Nanobody design against EthD

The target was EthD, an ethyl tert-butyl ether degradation protein from Pseudomonadota. Its binding site was mostly helical, with nonpolar side chains lying among charged ones.

Target sequence: MFIRCAFFQGNVKPGMEDAFNRYIRDNLVPLWTRFPGAQEVRVLRQVESDVADPHFGMVLSVRYPSREAIEIALASEVRMKSKEVSKDMIAMFDGTVFHTVFSADEYALPTD

Starting nanobody (VHH) sequence: EVQLVESGGGLVQAGGSLRLSCVASGIGANLDDMAWYRQPPGNERDWVATIYYRVTAYADSVKGRFTVSRDNAKNTLYLQMNSLEPEDTATYYCWDVDLDIWGQGTLVTVSS

This is the structural model for those sequences.
Amino acid sequence: MFIRCAFFQGNVKPGMEDAFNRYIRDNLVPLWTRFPGAQEVRVLRQVESDVADPHFGMVLSVRYPSREAIEIALASEVRMKSKEVSKDMIAMFDGTVFHTVFSADEYALPTD
Amino acid sequence: EVQLVESGGGLVQAGGSLRLSCVASGIGANLDDMAWYRQPPGNERDWVATIYYRVTAYADSVKGRFTVSRDNAKNTLYLQMNSLEPEDTATYYCWDVDLDIWGQGTLVTVSS
């Protein structure tokens, strides 16, 4: 399986954390959860790190069954709309955004 | 800086065809993540088609009639429009999704 992440390297602008989080919840999550082929959407916040840099103000993680599913999602109308809507979120953020696709192996936890 | 210029619009009778061009120029220009939108007279801008690397997607209203393609050697994005209907009358725009840059548009008028 594959996981595409958007890494927001940097910080939410001072005093804008609540507005940033509300905007994501109200305007972007409804779009991201409708990406074709998406199996799971996670919005991650960094709470601690053992290194000073990089700092990630947010990470968007979306799971897909294949690389082809990712490409279909990124060509979709809902992705185009999310790019338009995301401008106001990005205006509240000091940093850079980059994307990485991971292949992921998933392992069952042992039972008794 | 990157600039996009659309051309190829004009007056055409219903059932006819047009090919629109969008020429990208400037340092950093590429055509990997591009879209076509249209704005009918007096209406909001509507998504028409996307090309993301090798994957294409189309609005339901244009599927089977319109084809997006590109020529990387010429830095040109194309929209081939066949079987045109009066409802296709609009100003057509190309959009560089990564750079968030729009062309100025080219008018297509489809007469009955």

All structures and binding effects described here were computed, not measured. Numbering runs sequentially along each chain and follows no antibody scheme. Each mutant was made by changing the incumbent, the best binder so far, and was compared with it.

1. Y52R/D100E changed a CDR2 tyrosine lying against target E71, L74 and A75, and a CDR3 aspartate salt-bridged to target K87. The interface was predicted to bind far worse. The mutant could not be placed reliably, so neither change could be singled out.

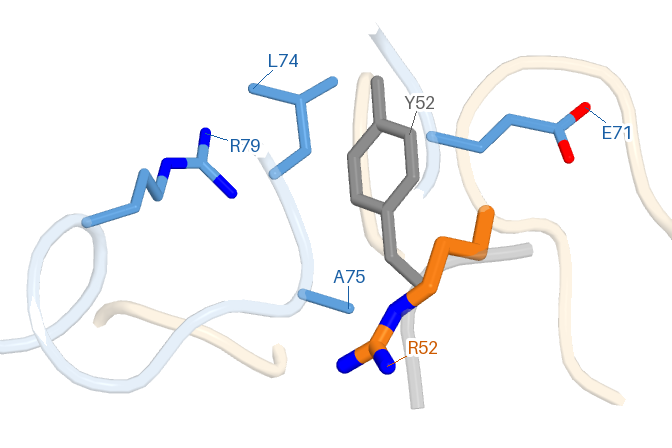
Y52R near target E71, L74, A75 and R79, with the old side chain gray, the new one orange and target residues blue. Throughout, dashed lines are the polar contacts of just the one model drawn; the text follows the consensus of the predictions, so the two can differ.

2. N30S/V97I changed a CDR1 asparagine without lasting target contact and a CDR3 valine touching target M80 and K83. The modelled association was weaker than the incumbent's. Binder S30 remained free and I97 kept both partners, so the contacts did not explain the loss.

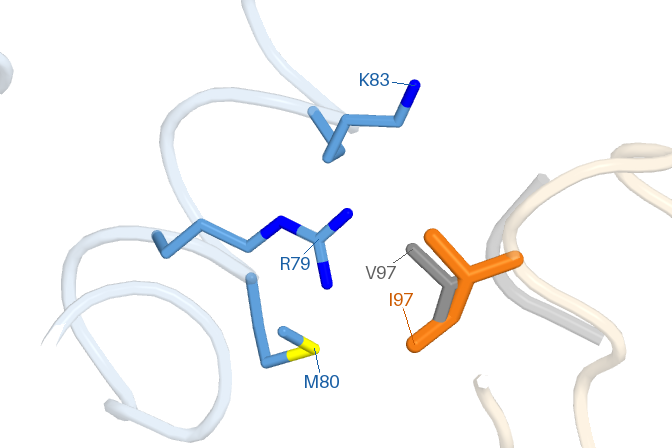
V97I beside target R79, M80 and K83.

3. Y52V/R54G changed the tyrosine on target E71, L74 and A75, and a CDR2 arginine salt-bridged to E71. The complex was expected to be about as stable as before, and the incumbent stayed. Valine kept the tyrosine's partners, while glycine lost the bridge. New contacts may have compensated: binder Y53 met target E71, and binder V97 and D98 reached target R79, the aspartate through a salt bridge.

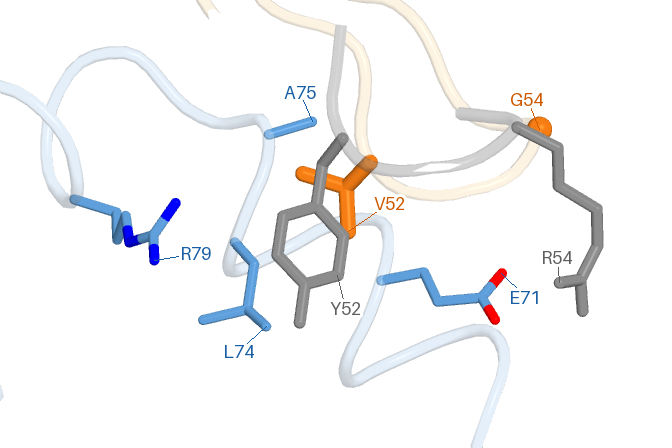
Y52V/R54G with target E71, L74, A75 and R79.

4. R54S/D100M replaced the residues salt-bridged to target E71 and K87, respectively. This binder was predicted to bind more strongly and became the incumbent. Binder S54 only grazed target E71, while M100 lay against target K83 and K87. Lysine has a long hydrocarbon stem that may suit methionine, although neither change was tested alone.

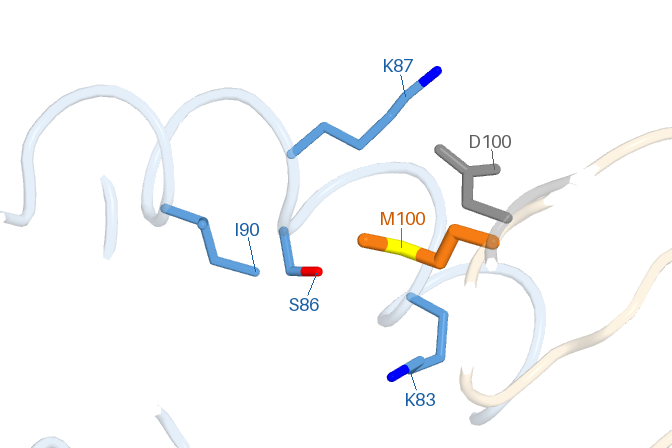
D100M among target K83, S86, K87 and I90.

5. Y52R/M100E put charges in place of the tyrosine on target E71, L74 and A75 and the methionine on target K83 and K87. Computed binding was greatly weakened. Binder R52 formed a salt bridge with target E71, and binder E100 with target K83, but the arginine also sat near positive target R79. Binder Y37 lost a hydrogen bond to target E84, and binder T50 and W95 lost contact with target M80 and E84, respectively. Repulsion and lost packing probably outweighed the new bridges.

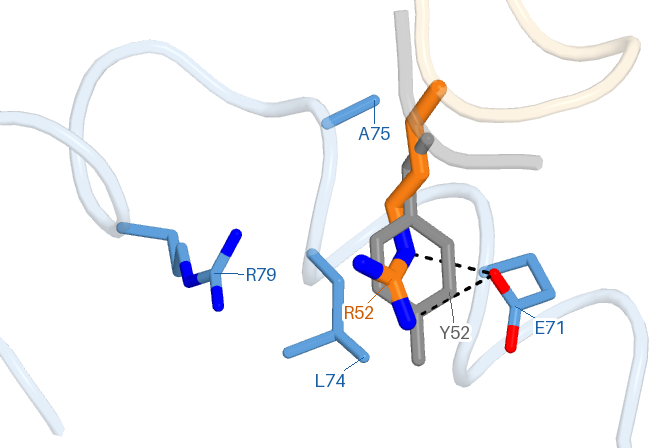
Y52R beside target E71, L74, A75 and R79.

6. Y52F/W95I removed the hydroxyl from the same tyrosine and replaced a CDR3 tryptophan resting on target K83 and E84. The mutant showed sharply reduced predicted binding. Phenylalanine kept the tyrosine's partners, but isoleucine made no lasting contact, and binder Y37 again lost its bond to target E84. Losing the large indole ring was the likelier cause.

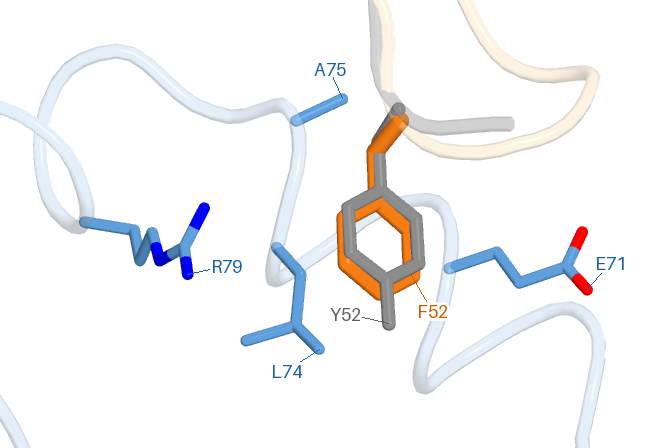
Y52F with target E71, L74, A75 and R79.

7. T50Y/V97Q changed a CDR2 threonine that hydrogen-bonded to the target A75 backbone and touched A75 and M80, along with the valine on target M80 and K83. The modelled interface bound far worse. No dependable arrangement emerged. Tyrosine may have crowded the site, or glutamine may have been too polar beside the target's methionine.

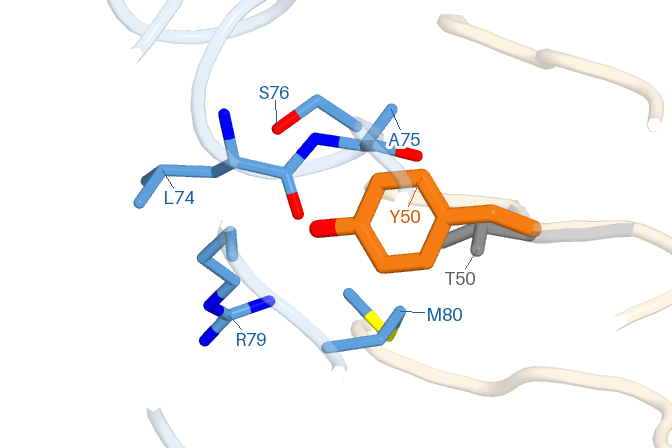
T50Y overlaid on the earlier design's pose, near target L74, A75, R79 and M80.

8. D33W/Y52V changed a CDR1 aspartate salt-bridged to target R79 and the tyrosine on target E71, L74 and A75. The predicted association was much weaker than the incumbent's, and its geometry was uncertain. Since Y52V had been tolerated in mutant 3, albeit with a different partner, suspicion fell on trading the salt bridge for a bulky ring.

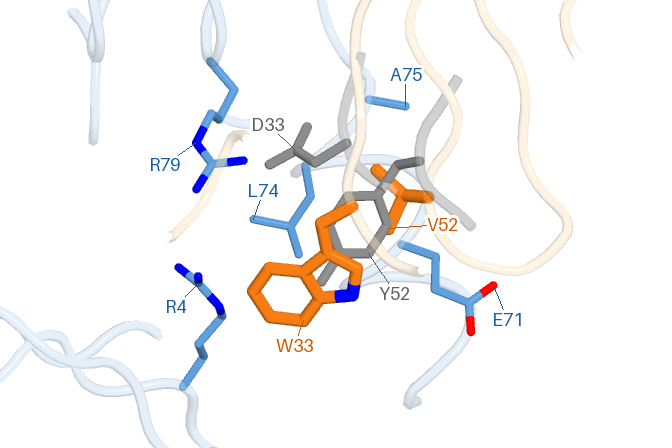
D33W/Y52V near target E71, L74, A75 and R79.

9. T50S removed a methyl group from the threonine touching target A75 and M80. The complex was expected to be more stable, and this mutant became the incumbent. Serine kept both contacts and the hydrogen bond to the target A75 backbone. The contacts alone did not explain the gain, though the smaller side chain may have fitted more easily.

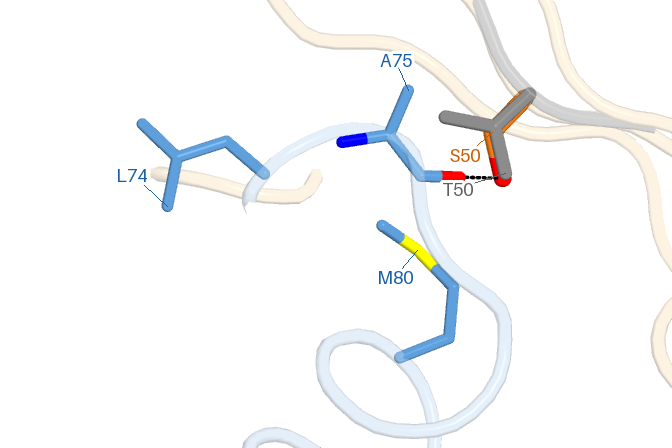
T50S beside target L74, A75 and M80.

10. S50D/W95Q changed the serine bonded to target A75 and the tryptophan, which now rested on target K83. This binder was predicted to bind far more weakly. It found no reliable placement; a charge beside the target backbone and the loss of the ring were both plausible causes.

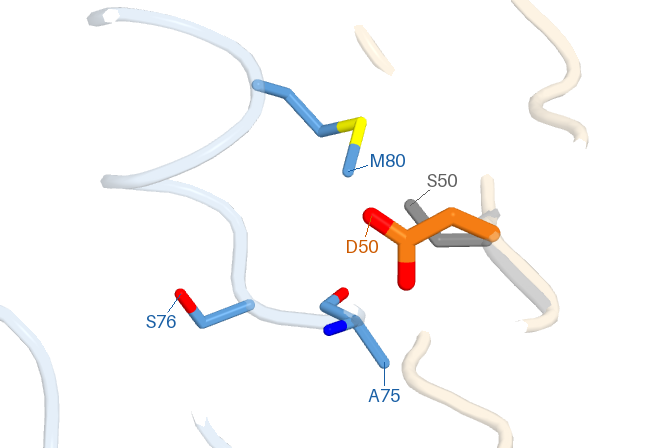
S50D overlaid on the earlier design's pose, with target A75, S76 and M80.

11. A35Y/V97L enlarged a CDR1 alanine that just brushed target M80 and the valine on target M80 and K83. Computed binding fell far below the incumbent's. The new contacts could not be assigned, but two larger side chains may have crowded target M80.

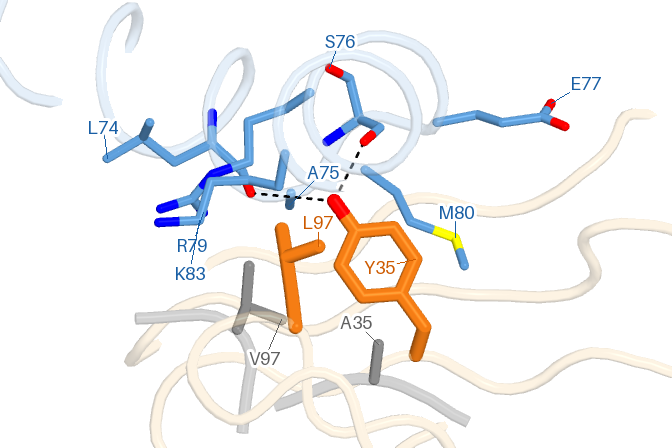
A35Y/V97L with target residues including E77, R79, M80 and K83.

12. S50D alone replaced the serine that touched target M80 and bonded to the target A75 backbone. The mutant showed greatly reduced predicted binding, with no trustworthy placement. This change was therefore sufficient for a loss like that of mutant 10, leaving the effect of W95Q unknown. A carboxylate is costly to strip of water and probably suited this largely nonpolar spot poorly.

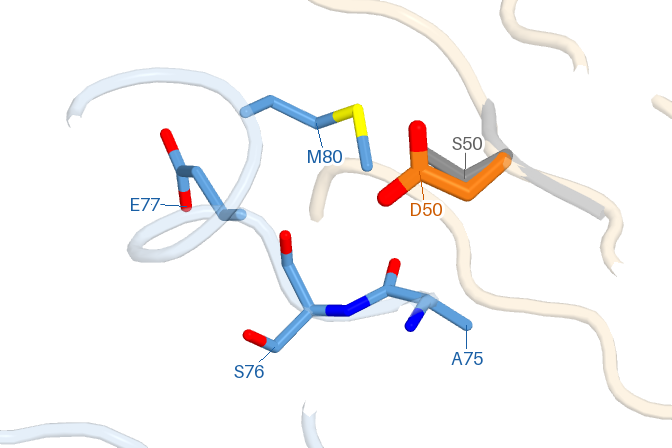
S50D overlaid on the earlier design's pose, near target A75, S76, E77 and M80.

13. A35E/D98N changed the alanine brushing target M80 and a CDR3 aspartate in marginal contact with target K83. The interface was predicted to bind far worse, and its geometry was unresolved. A larger, charged residue beside target M80 may have been responsible, though the lost aspartate charge could also have mattered.

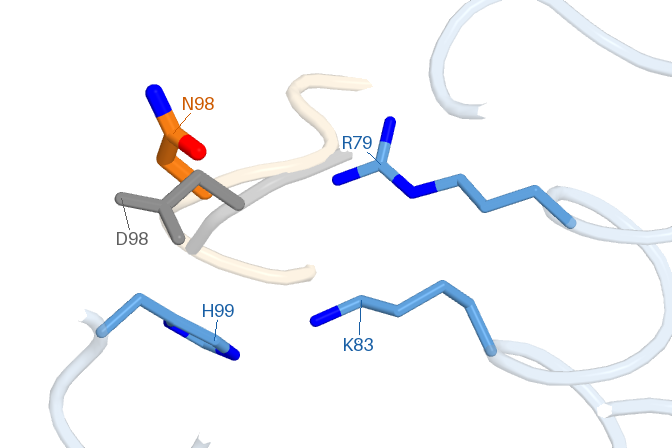
D98N overlaid on the earlier design's pose, with target R79, K83 and H99.

14. S50A/V97T removed the hydroxyl bonded to target A75 and introduced one where valine met target M80 and K83. The modelled association was much weaker than the incumbent's. Alanine still touched target M80 but lost A75 and its hydrogen bond, while threonine kept the valine's partners. The missing bond, the added polarity or both could have accounted for the loss.

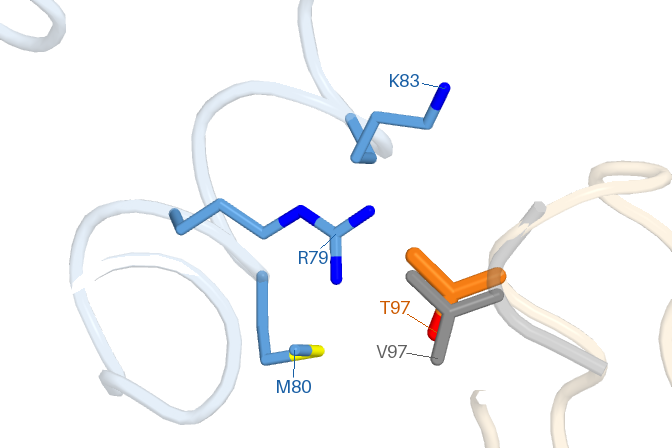
V97T beside target R79, M80 and K83.

15. D33I/A57L changed the aspartate paired with target R79 and a CDR2 alanine resting on target A75. The complex was expected to be far less stable, and no clear binding mode emerged. As in mutant 8, the aspartate's salt bridge was no longer possible, but leucine's bulk may also have contributed.

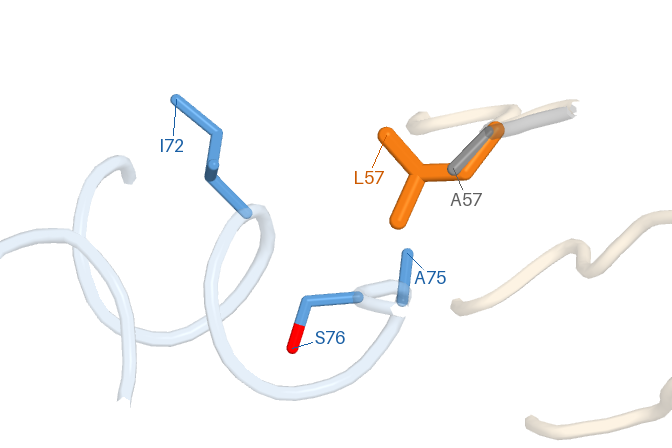
A57L overlaid on the earlier design's pose, near target I72, A75 and S76.

16. S50N/V55A changed the serine bonded to target A75 and a CDR2 valine touching target E71, I72 and A75. This binder was predicted to bind about as strongly as the incumbent, which was retained. Asparagine still touched target A75 and M80 but hydrogen-bonded to the L74 backbone, while alanine kept only target E71. Binder Y52 lost target A75, binder Y37 gained target M80, and binder Y53 and S54 engaged target E71, the serine through a backbone hydrogen bond. Gains and losses apparently balanced.

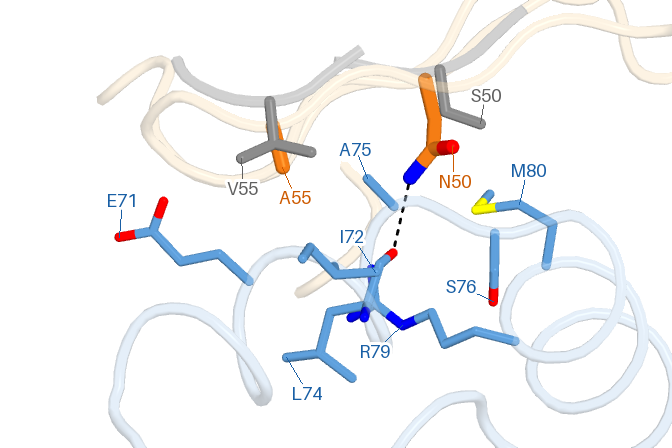
S50N/V55A with target residues including E71, I72, L74, A75 and M80.

17. A57I enlarged the alanine resting on target A75. Computed binding was weakened relative to the incumbent. Isoleucine touched the same residue and gained no other partner, suggesting that its branched bulk fitted less comfortably there.

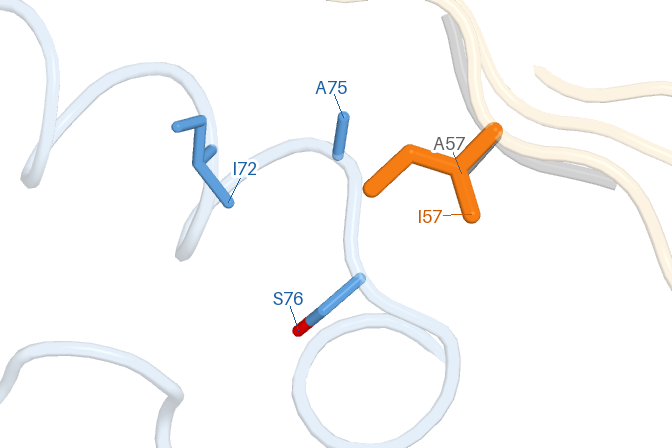
A57I beside target I72, A75 and S76.

18. Y53R/L99K placed positive charges at a CDR2 and a CDR3 position, neither in lasting contact with the target. The mutant showed improved predicted binding and became the incumbent. Binder R53 formed a salt bridge with target E71 despite lying near positive target R67, while binder K99 stayed free. The bridge was the likelier cause, though it was not isolated.

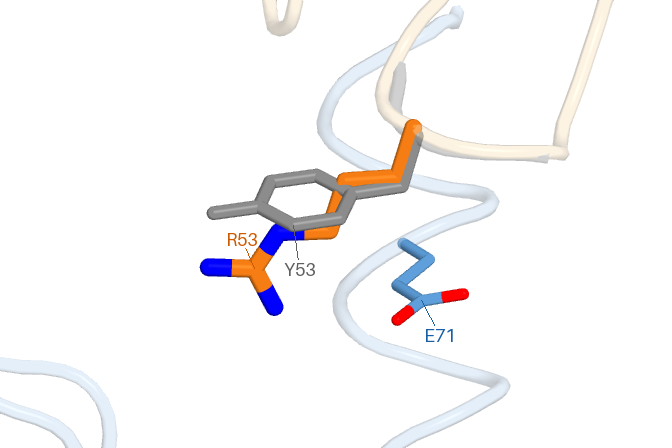
Y53R with target E71.

The best design overall was mutant 18, carrying T50S/Y53R/R54S/L99K/D100M. It was predicted to bind far better than the starting nanobody, and its interface was modelled with confidence.

Final sequence: EVQLVESGGGLVQAGGSLRLSCVASGIGANLDDMAWYRQPPGNERDWVASIYRSVTAYADSVKGRFTVSRDNAKNTLYLQMNSLEPEDTATYYCWDVDKMIWGQGTLVTVSS

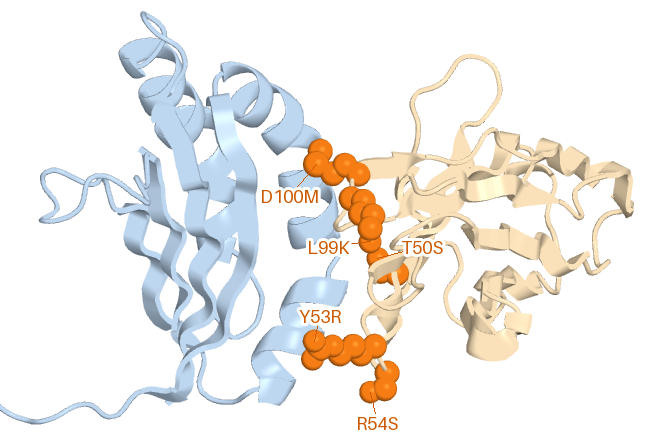
The final complex, with the target pale blue, the binder pale orange and side chains that differ from the start as orange spheres.

The predictions favored a close fit around target A75 and M80. Binder position 50 did best with serine, a small, neutral hydrogen-bond donor to the target backbone, and alanine at 57 did better than isoleucine. Binder W47, Y52, V55 and V97 supplied the surrounding aromatic and nonpolar packing. Along target K83, E84 and K87, the favored binder offered tryptophan at 95, methionine at 100 and a hydrogen bond from Y37. Its salt bridges ran from aspartate at 33 to target R79 and from arginine at 53 to target E71.

The clearest changes to avoid were aspartate at binder position 50 and added bulk at 57. Paired changes also argued, less directly, against arginine at 52 with glutamate at 100, larger residues at 35, larger or more polar residues at 97, and the loss of binder D33 or W95.